# Design review: an antibody against an FeoA family protein

## The surface being covered

The surface at issue is one face of a small FeoA family protein from Methanomicrobiaceae, built mostly from strands, with loops at its edges. The sequence may be one domain of a longer protein. The binder is an antibody Fv, a heavy-chain and a light-chain variable domain. Nobody has measured binding here: the structures and the effects of every edit are computed by a prediction model.

Target: MKKKLSEMDFGDYGTVCEISSNKSGLRALGVREGKTLTMVTKQPVKGPVVVMLGEVEVAMGLEMADSVFVECS

Starting binder: VH: EVQLVQSGAEVKEPGSSVKVSCKASGGTSDKGVFSWVRQAPGQGLEWMGVIFVRPGLKNYAQKFQGRVTITADESTTTVYMELSSLRSDDTALYYCARATQVKDEDGNSFIIFDPWGQGTLVTVSS VL: AIRMTQSPSSLSASVGDRVTITCRASQSIGDGLNWYQQKPGKAPKVLIYGASNLESGVPSRFSGSGSGTDFTLTISRLQPEDFATYYCQQYVTLSWSFGGGTKVEIK

Co-folded model of the target and the binder:
């Protein structure tokens, strides 16, 4: 099931399948197509969205998370 | 309703290990997120670590890194915490708790510990 | 890891008093803070989540406020069942942490 990263629930995990914008910024964070990630927290007012990429905890703004599409398991 | 039932009290020798179990009932542990929290007599709550049962993601408090191992057995819906190289100041009540998402009326997400197990007393003899 | 500092460590109060407990984070946590109540011999129970949201079934005399680094739990009219220990807890990083606790005792 495909979701925006910003719409994933706590504990959801999956594989990045599409990045619609912010590709340079997302690649600098290690987020790219084919990467697996786990949603570990979302702060409600103005982000950040926090995921685990392997063993690395990565935080990004809500607008950046809106650009990431994940095929959820 | 999820309930967490922990294994019974243990008395351990210094230098040994203890493995405490936490069985989840009334739900599925294969999609659960579980944390271990201990409380020494008369002291506060101390977070030890977390497991996301799927995909097997784990994280431990720095204080326990190298001594704590958290695992899960999906077939029995049970989460385990093992603490090695025990010493007298590891005497505590050990809780498991489920990390649970709650949402407000605007759809914002929050994470709480609910429910908690009953606690398992581990006494390390001196 | 984010250090949570609670004040005071203990306090004595009478039924009907207004009680204020504070929690300070070592770095900004937005509103990613919960408050728990623990009575002797029992597991902690969530009172307030996300700094200010009252959990279902929790009396309205409990309230939470703050954001960033400074947070407050207030009990407007202390009741006999409120004598307990209170903990703040942050969840904004995967290395979760609790404050040291505040024991509220009968005067």
């Amino acid at each position: 099931m495909k979701k925006k990263l910003s719409e994933m629930d706590f504990g959801d995990y999956g594989t990045v399948c599409e990045i619609s914008s912010n590709k340079s910024g997302l690649r600098a964070l290690g987020v790219r197509e084919g990467k697996t990630l786990t949603m570990v927290t979302k702060q409600p007012v103005k982000g950040p969205v926090v995921v685990m990429l392997g063993e690395v905890e990565v935080a990004m703004g809500l607008e950046m998370a809106d650009s990431v599409f994940v095929e959820c398991s | 309703e999820v309930q967490l039932v922990q294994s019974g009290a243990e008395v351990k020798e210094p230098g040994s290990s203890v493995k405490v179990s936490c069985k989840a009932s009334g739900g599925t542990s294969d999609k659960g997120v579980f944390s271990w929290v201990r409380q020494a007599p008369g002291q506060g709550l101390e977070w030890m670590g977390v497991i996301f049962v799927r995909p097997g993601l784990k994280n431990y408090a720095q204080k326990f890194q190298g001594r704590v191992t958290i695992t899960a057995d999906e077939s029995t819906t049970t989460v385990y915490m093992e603490l090695s190289s025990l010493r007298s100041d590891d005497t505590a009540l050990y809780y498991c708790a489920r990390a649970t998402q709650v949402k407000d009326e605007d759809g914002n997400s929050f994470i709480i510990f609910d429910p908690w197990g009953q606690g398992t007393l581990v006494t390390v003899s001196s | 890891a984010i250090r949570m500092t609670q004040s005071p460590s203990s306090l004595s109060a009478s039924v009907g008093d207004r009680v204020t407990i504070t929690c300070r984070a070592s770095q900004s946590i937005g509103d990613g803070l919960n408050w728990y109540q623990q009575k002797p011999g029992k597991a902690p129970k969530v009172l307030i989540y996300g700094a200010s949201n009252l959990e279902s079934g929790v009396p309205s005399r409990f309230s939470g406020s703050g954001s960033g680094t400074d947070f407050t739990l207030t009990i407007s009219r202390l009741q006999p069942e409120d004598f307990a220990t209170y903990y703040c807890q942050q969840y904004v990083t995967l290395s979760w942490s609790f404050g040291g606790g505040t024991k509220v005792e009968i005067k």

Residues are numbered sequentially along each chain shown. In the starting model, the target's F10 lay at the middle of the heavy-chain contacts, touched by V33, F52, A99, Q101 and I111, with light-chain W96 also against it. Heavy-chain R54 and P55 sat on the target's Y13, and K103 formed a salt bridge with its D9. Heavy-chain L57 and light-chain L94 covered the nonpolar strand residues around M52. At the far edge, heavy-chain N108 and F110 met P44, near where the light chain approached Q43.

## F10 and the Q43 to P48 edge

The first mutant carried heavy-chain V33→F. V33, in CDR-H1, rested against the target's F10. Binding outlook for V33→F: likely negative, by a plain margin, so the best design so far stayed as it was. The model could not place F33 with confidence. Phenylalanine is much larger than valine, and the space beside F10 may not have suited the added bulk.

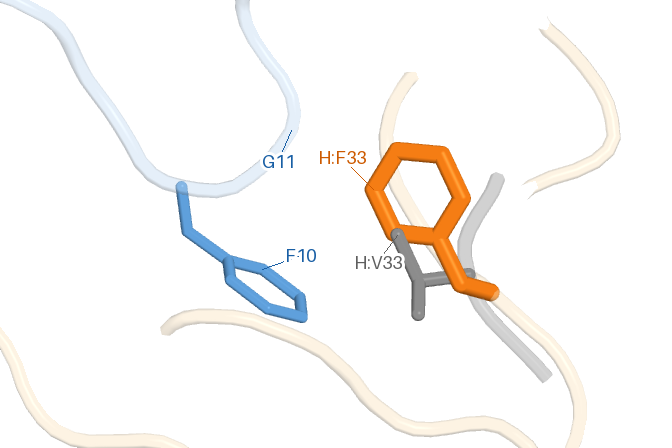
Heavy-chain V33→F near the target's F10 and G11, with the old side chain in gray, the new one in orange and the target's residues in blue. The close-ups each come from a single predicted structure, whose polar contacts are dashed; the text goes by what most predictions agree on, which may be fewer bonds.

The next mutant combined light-chain G30→F/T93→S. G30, in CDR-L1, only brushed the target's Q43, and T93, in CDR-L3, came just within reach of its E57. The binder with G30→F/T93→S was predicted to be a far stronger hit than the best design so far, and both edits were carried forward. F30 lay against the target's Q43 and P48, S93 hydrogen-bonded to E57, and the backbone of light-chain G32 gained a hydrogen bond to Q43. Heavy-chain F52 lost its contact with V40, and the light-chain Y91 backbone lost its hydrogen bond to T41. A large aromatic ring offers nonpolar surface that glycine lacks, which probably helped beside P48, but the pair was not separated.

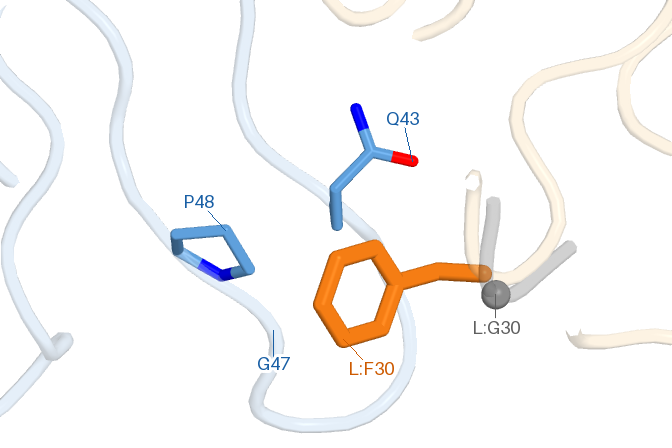
Light-chain G30→F beside the target's Q43, G47 and P48.

## The strand center and CDR-H3

Heavy-chain L57→V/light-chain L94→F came next. L57, in CDR-H2, covered the target's T38 and M52. L94, in CDR-L3, covered V40 and M52, and its backbone hydrogen-bonded to E57. In silico, the affinity of the L57→V/L94→F variant declined far below that of the best design so far, and neither edit was kept. V57 and F94 still touched the same side chains, but the backbone hydrogen bond from position 94 was gone, as were those from S93 to E57 and from the G32 backbone to Q43. Losing these polar contacts may have been the cost, though the pair hides which edit was responsible.

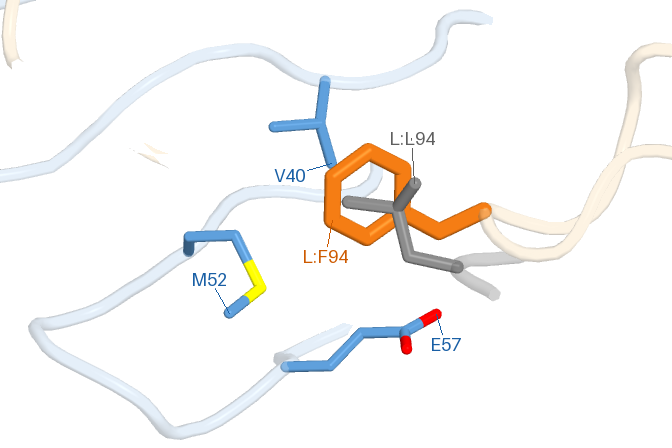
Light-chain L94→F beside the target's V40, M52 and E57.

Heavy-chain I111→D changed a CDR-H3 residue that sat against the target's F10 and T41. The I111→D variant was expected to show far weaker binding than the best design so far, which was left unchanged. D111 had no reliably modelled position. Aspartate is charged where isoleucine was nonpolar, and that is a poor match for an aromatic neighbor such as F10.

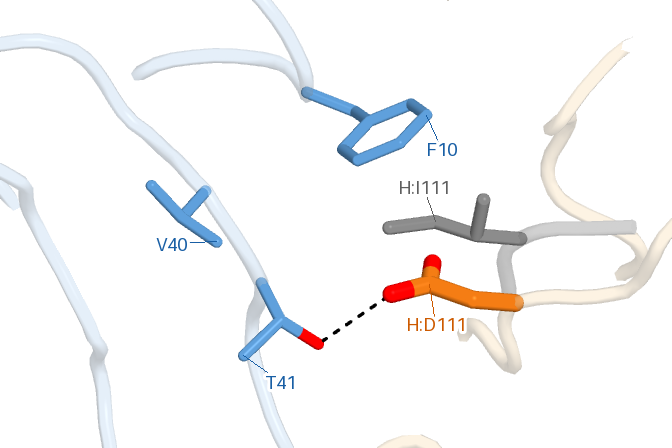
Heavy-chain I111→D beside the target's F10, V40 and T41.

Another mutant paired heavy-chain P55→S/I111→E. P55, in CDR-H2, touched the target's Y13, while I111 again covered F10 and T41. Benchmarked against the best design so far, the P55→S/I111→E variant ranked far lower for predicted binding, and it was set aside. Neither new side chain was placed with confidence. Glutamate brings the same charge as aspartate on a longer side chain, so the added length apparently did not rescue the position, although the serine may have contributed to the loss.

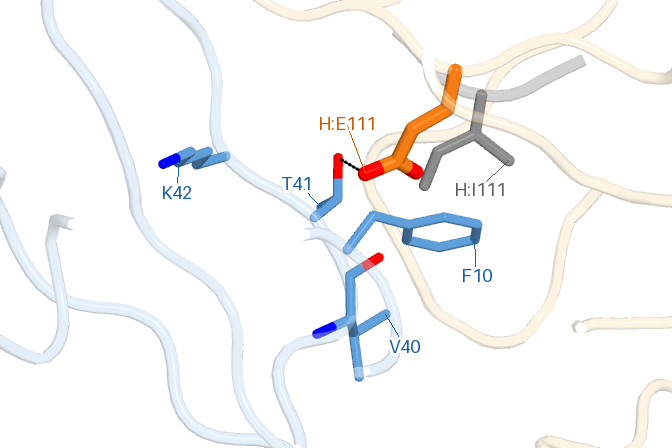
Heavy-chain I111→E beside the target's F10, V40, T41 and K42.

## The light-chain loops, and F10 again

Light-chain I29→V/S95→P altered two residues with little direct role. I29, in CDR-L1, grazed the target's Q43, and S95, in CDR-L3, had no lasting contact with the target. Introducing I29→V/S95→P into the binder increased its predicted affinity for the target by a plain margin, and both edits joined the best design so far. V29 still only grazed Q43 and P95 still touched nothing steadily. The contacts do not explain the gain, nor do they show which edit supplied it.

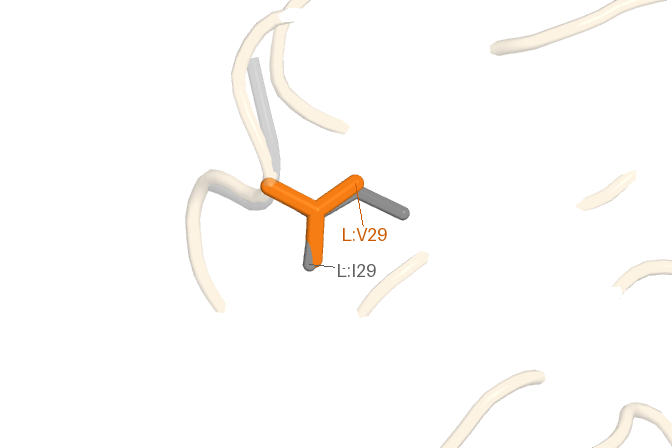
Light-chain I29→V, with no target residue close enough to be drawn.

Heavy-chain V33→S returned to the CDR-H1 residue beside the target's F10. Binding outlook for V33→S: likely negative, and strongly so; valine was retained. S33 still touched F10, so the contact itself survived. Serine is smaller and more polar than valine, and probably gave the aromatic ring a poorer nonpolar partner.

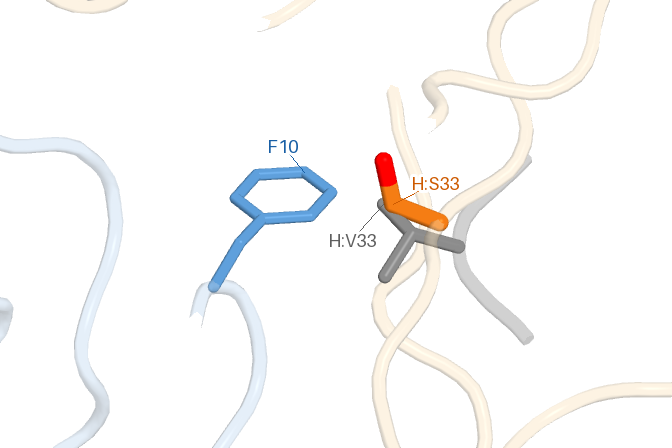
Heavy-chain V33→S beside the target's F10.

Light-chain Y91→E replaced a CDR-L3 tyrosine that lightly touched the target's T41 and Q43. The binder with Y91→E was predicted to be a far weaker hit than the best design so far, and the edit was dropped. The E91 backbone hydrogen-bonded to T41, while the G32 backbone lost its hydrogen bond to Q43. That exchange does not account for so large a drop. Swapping a large aromatic side chain for a charged one may have mattered more.

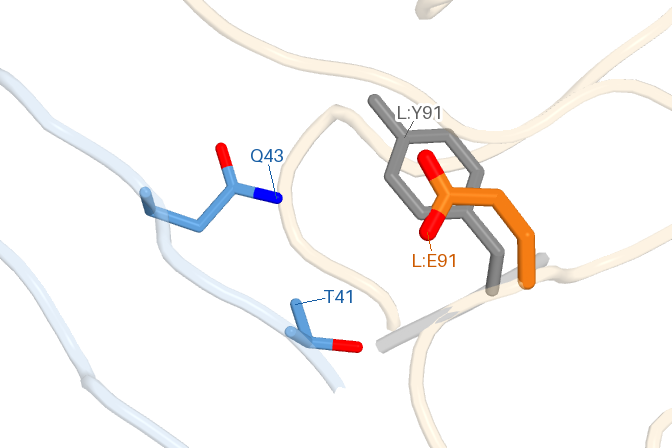
Light-chain Y91→E beside the target's T41 and Q43.

## CDR-H3 and its neighbors

Heavy-chain A99→F/S109→W enlarged two CDR-H3 side chains. A99 sat against the target's F10, and S109 came close to K42 without settling on it. In silico, the affinity of the A99→F/S109→W variant declined plainly relative to the best design so far, and neither edit was adopted. F99 kept the F10 contact. W109 gained a wide set of neighbors, D9, F10, M39, T41 and K42, plus a hydrogen bond to the M8 backbone. Light-chain W96 also reached V40, but heavy-chain Q101 lost its hydrogen bond to the F10 backbone. The added bulk may have disturbed an already filled region; more contacts did not mean stronger predicted binding.

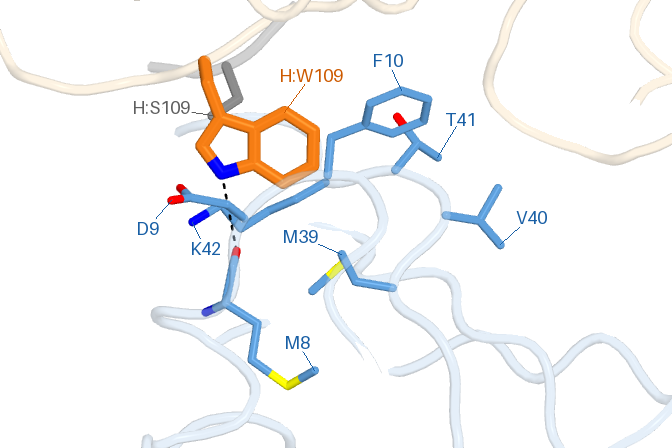
Heavy-chain S109→W among the target's M8, D9, F10, M39, V40, T41 and K42.

Heavy-chain V33→W/N108→V paired the F10-facing CDR-H1 residue with a CDR-H3 asparagine that rested on the target's P44. The V33→W/N108→V variant was expected to show far weaker binding than the best design so far, so both original residues stayed. Neither W33 nor V108 settled into a reliable modelled position. Tryptophan is bulkier still than phenylalanine, so size is again a plausible problem at position 33, but the share owed to N108→V is unknown.

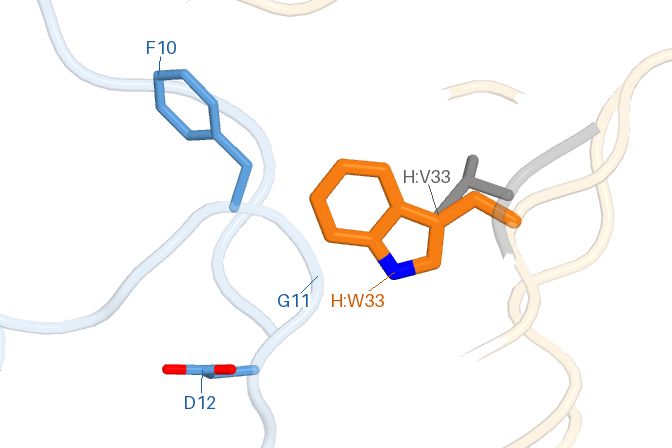
Heavy-chain V33→W near the target's F10, G11 and D12.

Heavy-chain L57→S/light-chain W96→M touched both chains. L57 covered the target's T38 and M52, and W96, in CDR-L3, lay against F10. Benchmarked against the best design so far, the L57→S/W96→M variant ranked far lower for predicted binding and was not kept. S57 had only slight contact with T38 and G54, and M96 had no steady contact at all. Two nonpolar contacts were lost together, which likely hurt, but their separate costs cannot be told.

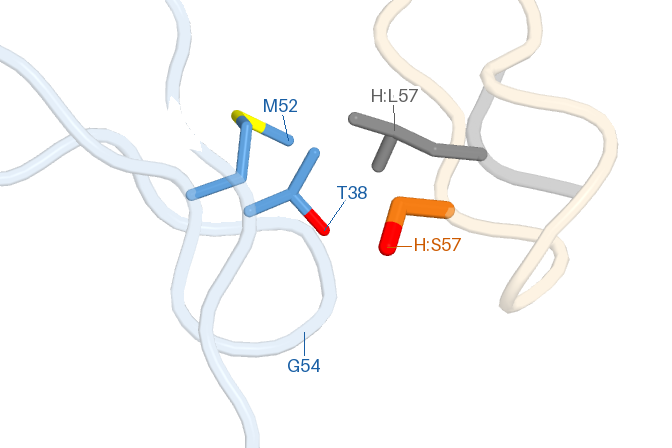
Heavy-chain L57→S near the target's T38, M52 and G54.

## From Y13 across to Q43

Heavy-chain P55→F changed the CDR-H2 proline against the target's Y13. Introducing P55→F into the binder sharply decreased its predicted affinity for the target, and proline was kept. F55 touched both Y13 and T36, and neighboring R54 formed a salt bridge with D12. In return, Q101 no longer packed against D9 and K103 lost its salt bridge there. The larger side chain may have cost more at D9 than it gained nearby.

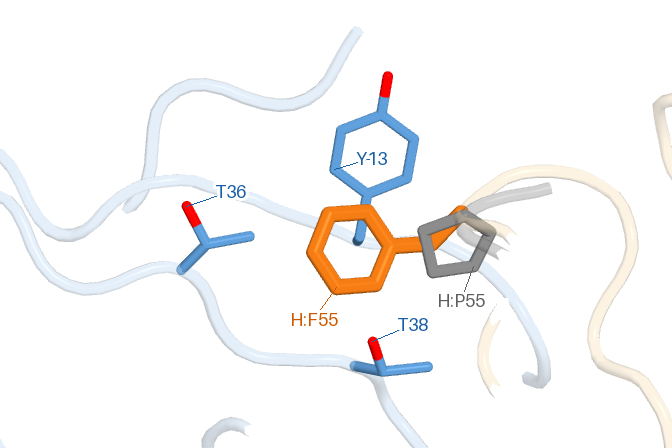
Heavy-chain P55→F beside the target's Y13, T36 and T38.

Light-chain V92→L modified a CDR-L3 residue in loose contact with the target's T41, Q43 and V50. Binding outlook for V92→L: likely positive, by a plain margin, and leucine became part of the best design so far. L92 rested firmly against Q43, and the light-chain D31 backbone gained a hydrogen bond to the same residue. Leucine's slightly larger nonpolar side chain probably filled this spot better than valine.

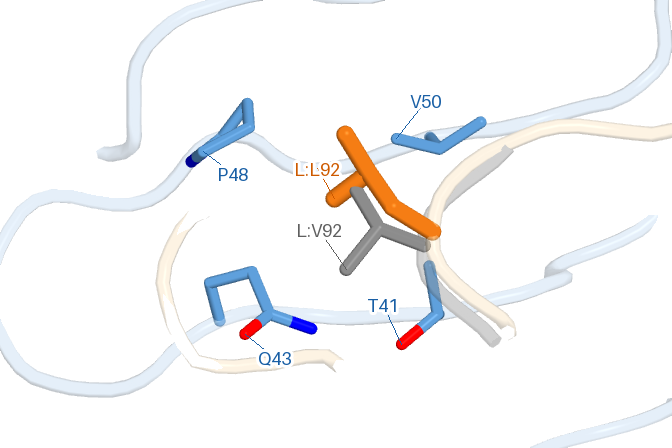
Light-chain V92→L beside the target's T41, Q43, P48 and V50.

Heavy-chain F110→L/light-chain F30→L trimmed two aromatic residues. F110, in CDR-H3, covered the target's P44, and F30 lay on Q43 and P48. The binder with F110→L/F30→L was predicted to be a far weaker hit than the best design so far, and both phenylalanines remained. L110 had no steady contact, and L30 kept P48 but not Q43. The Y91 backbone regained its hydrogen bond to T41, while three contacts disappeared: Q101 to D9 by hydrogen bond, I111 with T41, and the D31 backbone to Q43. Leucine lacks the broad aromatic face of phenylalanine, a likely handicap, though the two edits cannot be ranked.

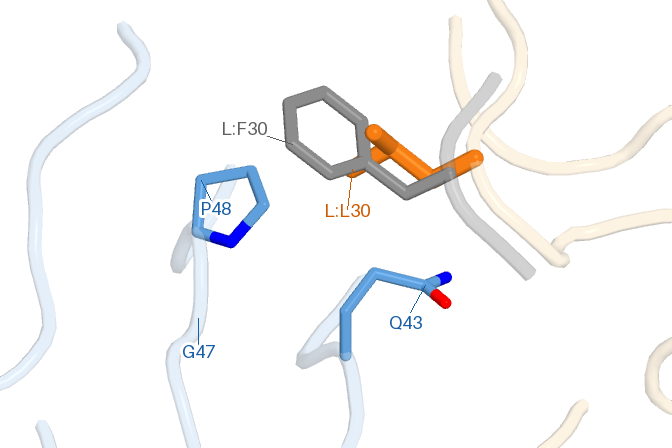
Light-chain F30→L beside the target's Q43, G47 and P48.

Heavy-chain R54→K altered the CDR-H2 arginine resting on the target's Y13. In silico, the affinity of the R54→K variant was about on par with that of the best design so far, and arginine was retained. K54 kept the Y13 contact. Both side chains are long and positively charged, which probably explains the small effect.

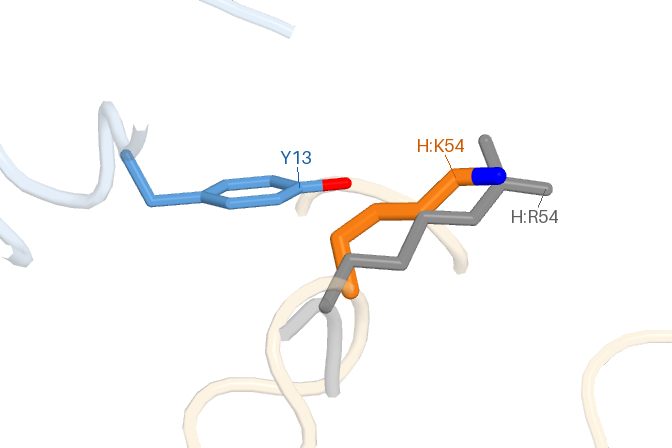
Heavy-chain R54→K beside the target's Y13.

Light-chain L92→W tested a much larger side chain where leucine lay on the target's Q43. The L92→W variant was expected to show far weaker binding than the best design so far, so leucine stayed. W92 touched T41, Q43, P48 and V50, and new polar contacts appeared elsewhere, including a salt bridge from heavy-chain K31 to D12. However, Q101 lost both its hydrogen bond and its packing at D9, and I111 left T41. Tryptophan's size may have been accommodated only at the expense of the heavy-chain contacts.

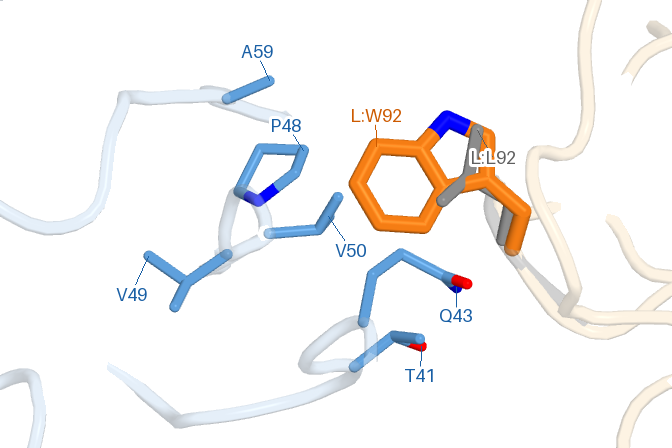
Light-chain L92→W among the target's T41, Q43, P48, V49, V50 and A59.

Heavy-chain P55→D/light-chain F30→D placed an acidic residue at two contact points: P55 on the target's Y13, and F30 on Q43 and P48. Benchmarked against the best design so far, the P55→D/F30→D variant ranked far lower for predicted binding, and neither edit was accepted. D55 kept Y13 and hydrogen-bonded to T38, but D30 scarcely met P48. Q101 and K103 both lost their contacts with D9. A small charged side chain is a poor substitute for phenylalanine beside proline, though the P55 edit may share the blame.

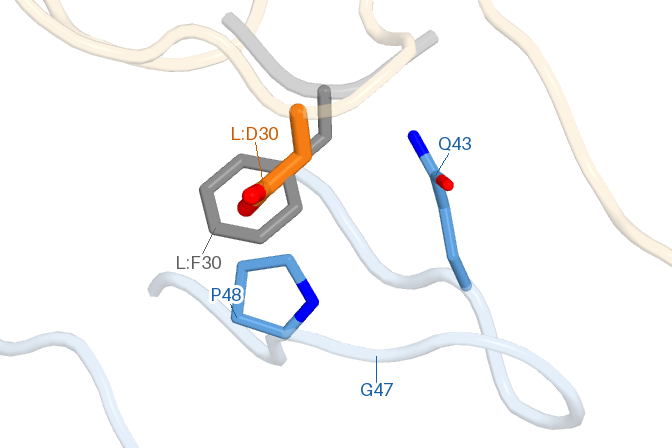
Light-chain F30→D near the target's Q43, G47 and P48.

## The resulting design

The overall best was the design that carried light-chain G30→F, T93→S, I29→V, S95→P and V92→L, with the heavy chain unchanged. It was predicted to bind far better than the starting binder, and its interface was modelled with confidence.

Final binder: VH: EVQLVQSGAEVKEPGSSVKVSCKASGGTSDKGVFSWVRQAPGQGLEWMGVIFVRPGLKNYAQKFQGRVTITADESTTTVYMELSSLRSDDTALYYCARATQVKDEDGNSFIIFDPWGQGTLVTVSS VL: AIRMTQSPSSLSASVGDRVTITCRASQSVFDGLNWYQQKPGKAPKVLIYGASNLESGVPSRFSGSGSGTDFTLTISRLQPEDFATYYCQQYLSLPWSFGGGTKVEIK

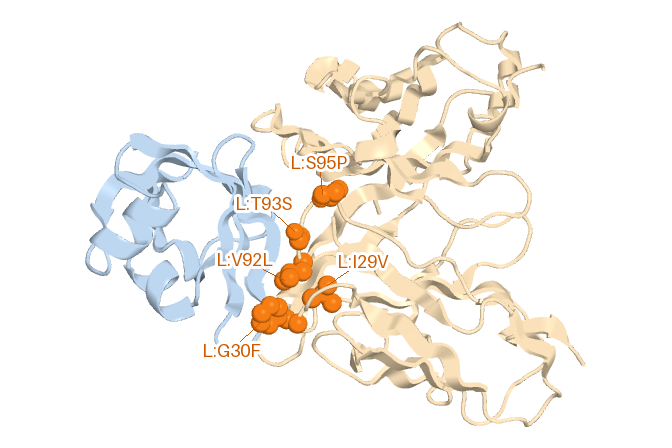
The whole final complex, with the target in pale blue, the binder in pale orange and the side chains that differ from the start as orange spheres.

## What this target wants from a binder

The predictions favored a compact nonpolar heavy-chain surface around the target's F10. Valine at heavy-chain 33 outranked phenylalanine and serine, and tryptophan also fared badly, though alongside another edit. Isoleucine at 111 should stay nonpolar: aspartate alone was strongly unfavorable. Proline at 55 was preferred to phenylalanine, with serine and aspartate also losing in paired edits. At 54, a long positive side chain appeared sufficient, whether arginine or lysine.

On the light chain, the predictions favored phenylalanine at 30 beside Q43 and P48, and leucine at 92 over both smaller valine and larger tryptophan. Tyrosine at 91 should not give way to glutamate. Serine at 93 is worth keeping for its modelled hydrogen bond to E57, although its own benefit was never isolated. The same caution applies to valine at 29 and proline at 95. Leucines at heavy-chain 57 and light-chain 94, and tryptophan at light-chain 96, are sensible to preserve, but they were changed only in pairs.

The main things to avoid are acidic side chains against the nonpolar patches and oversized ones where the fit already looks close. Contacts with D9, from heavy-chain Q101 and K103, deserve checking after any edit, because several of the weaker predictions lost them. A new side chain that touches more of the target is not, by itself, a sign of a better binder.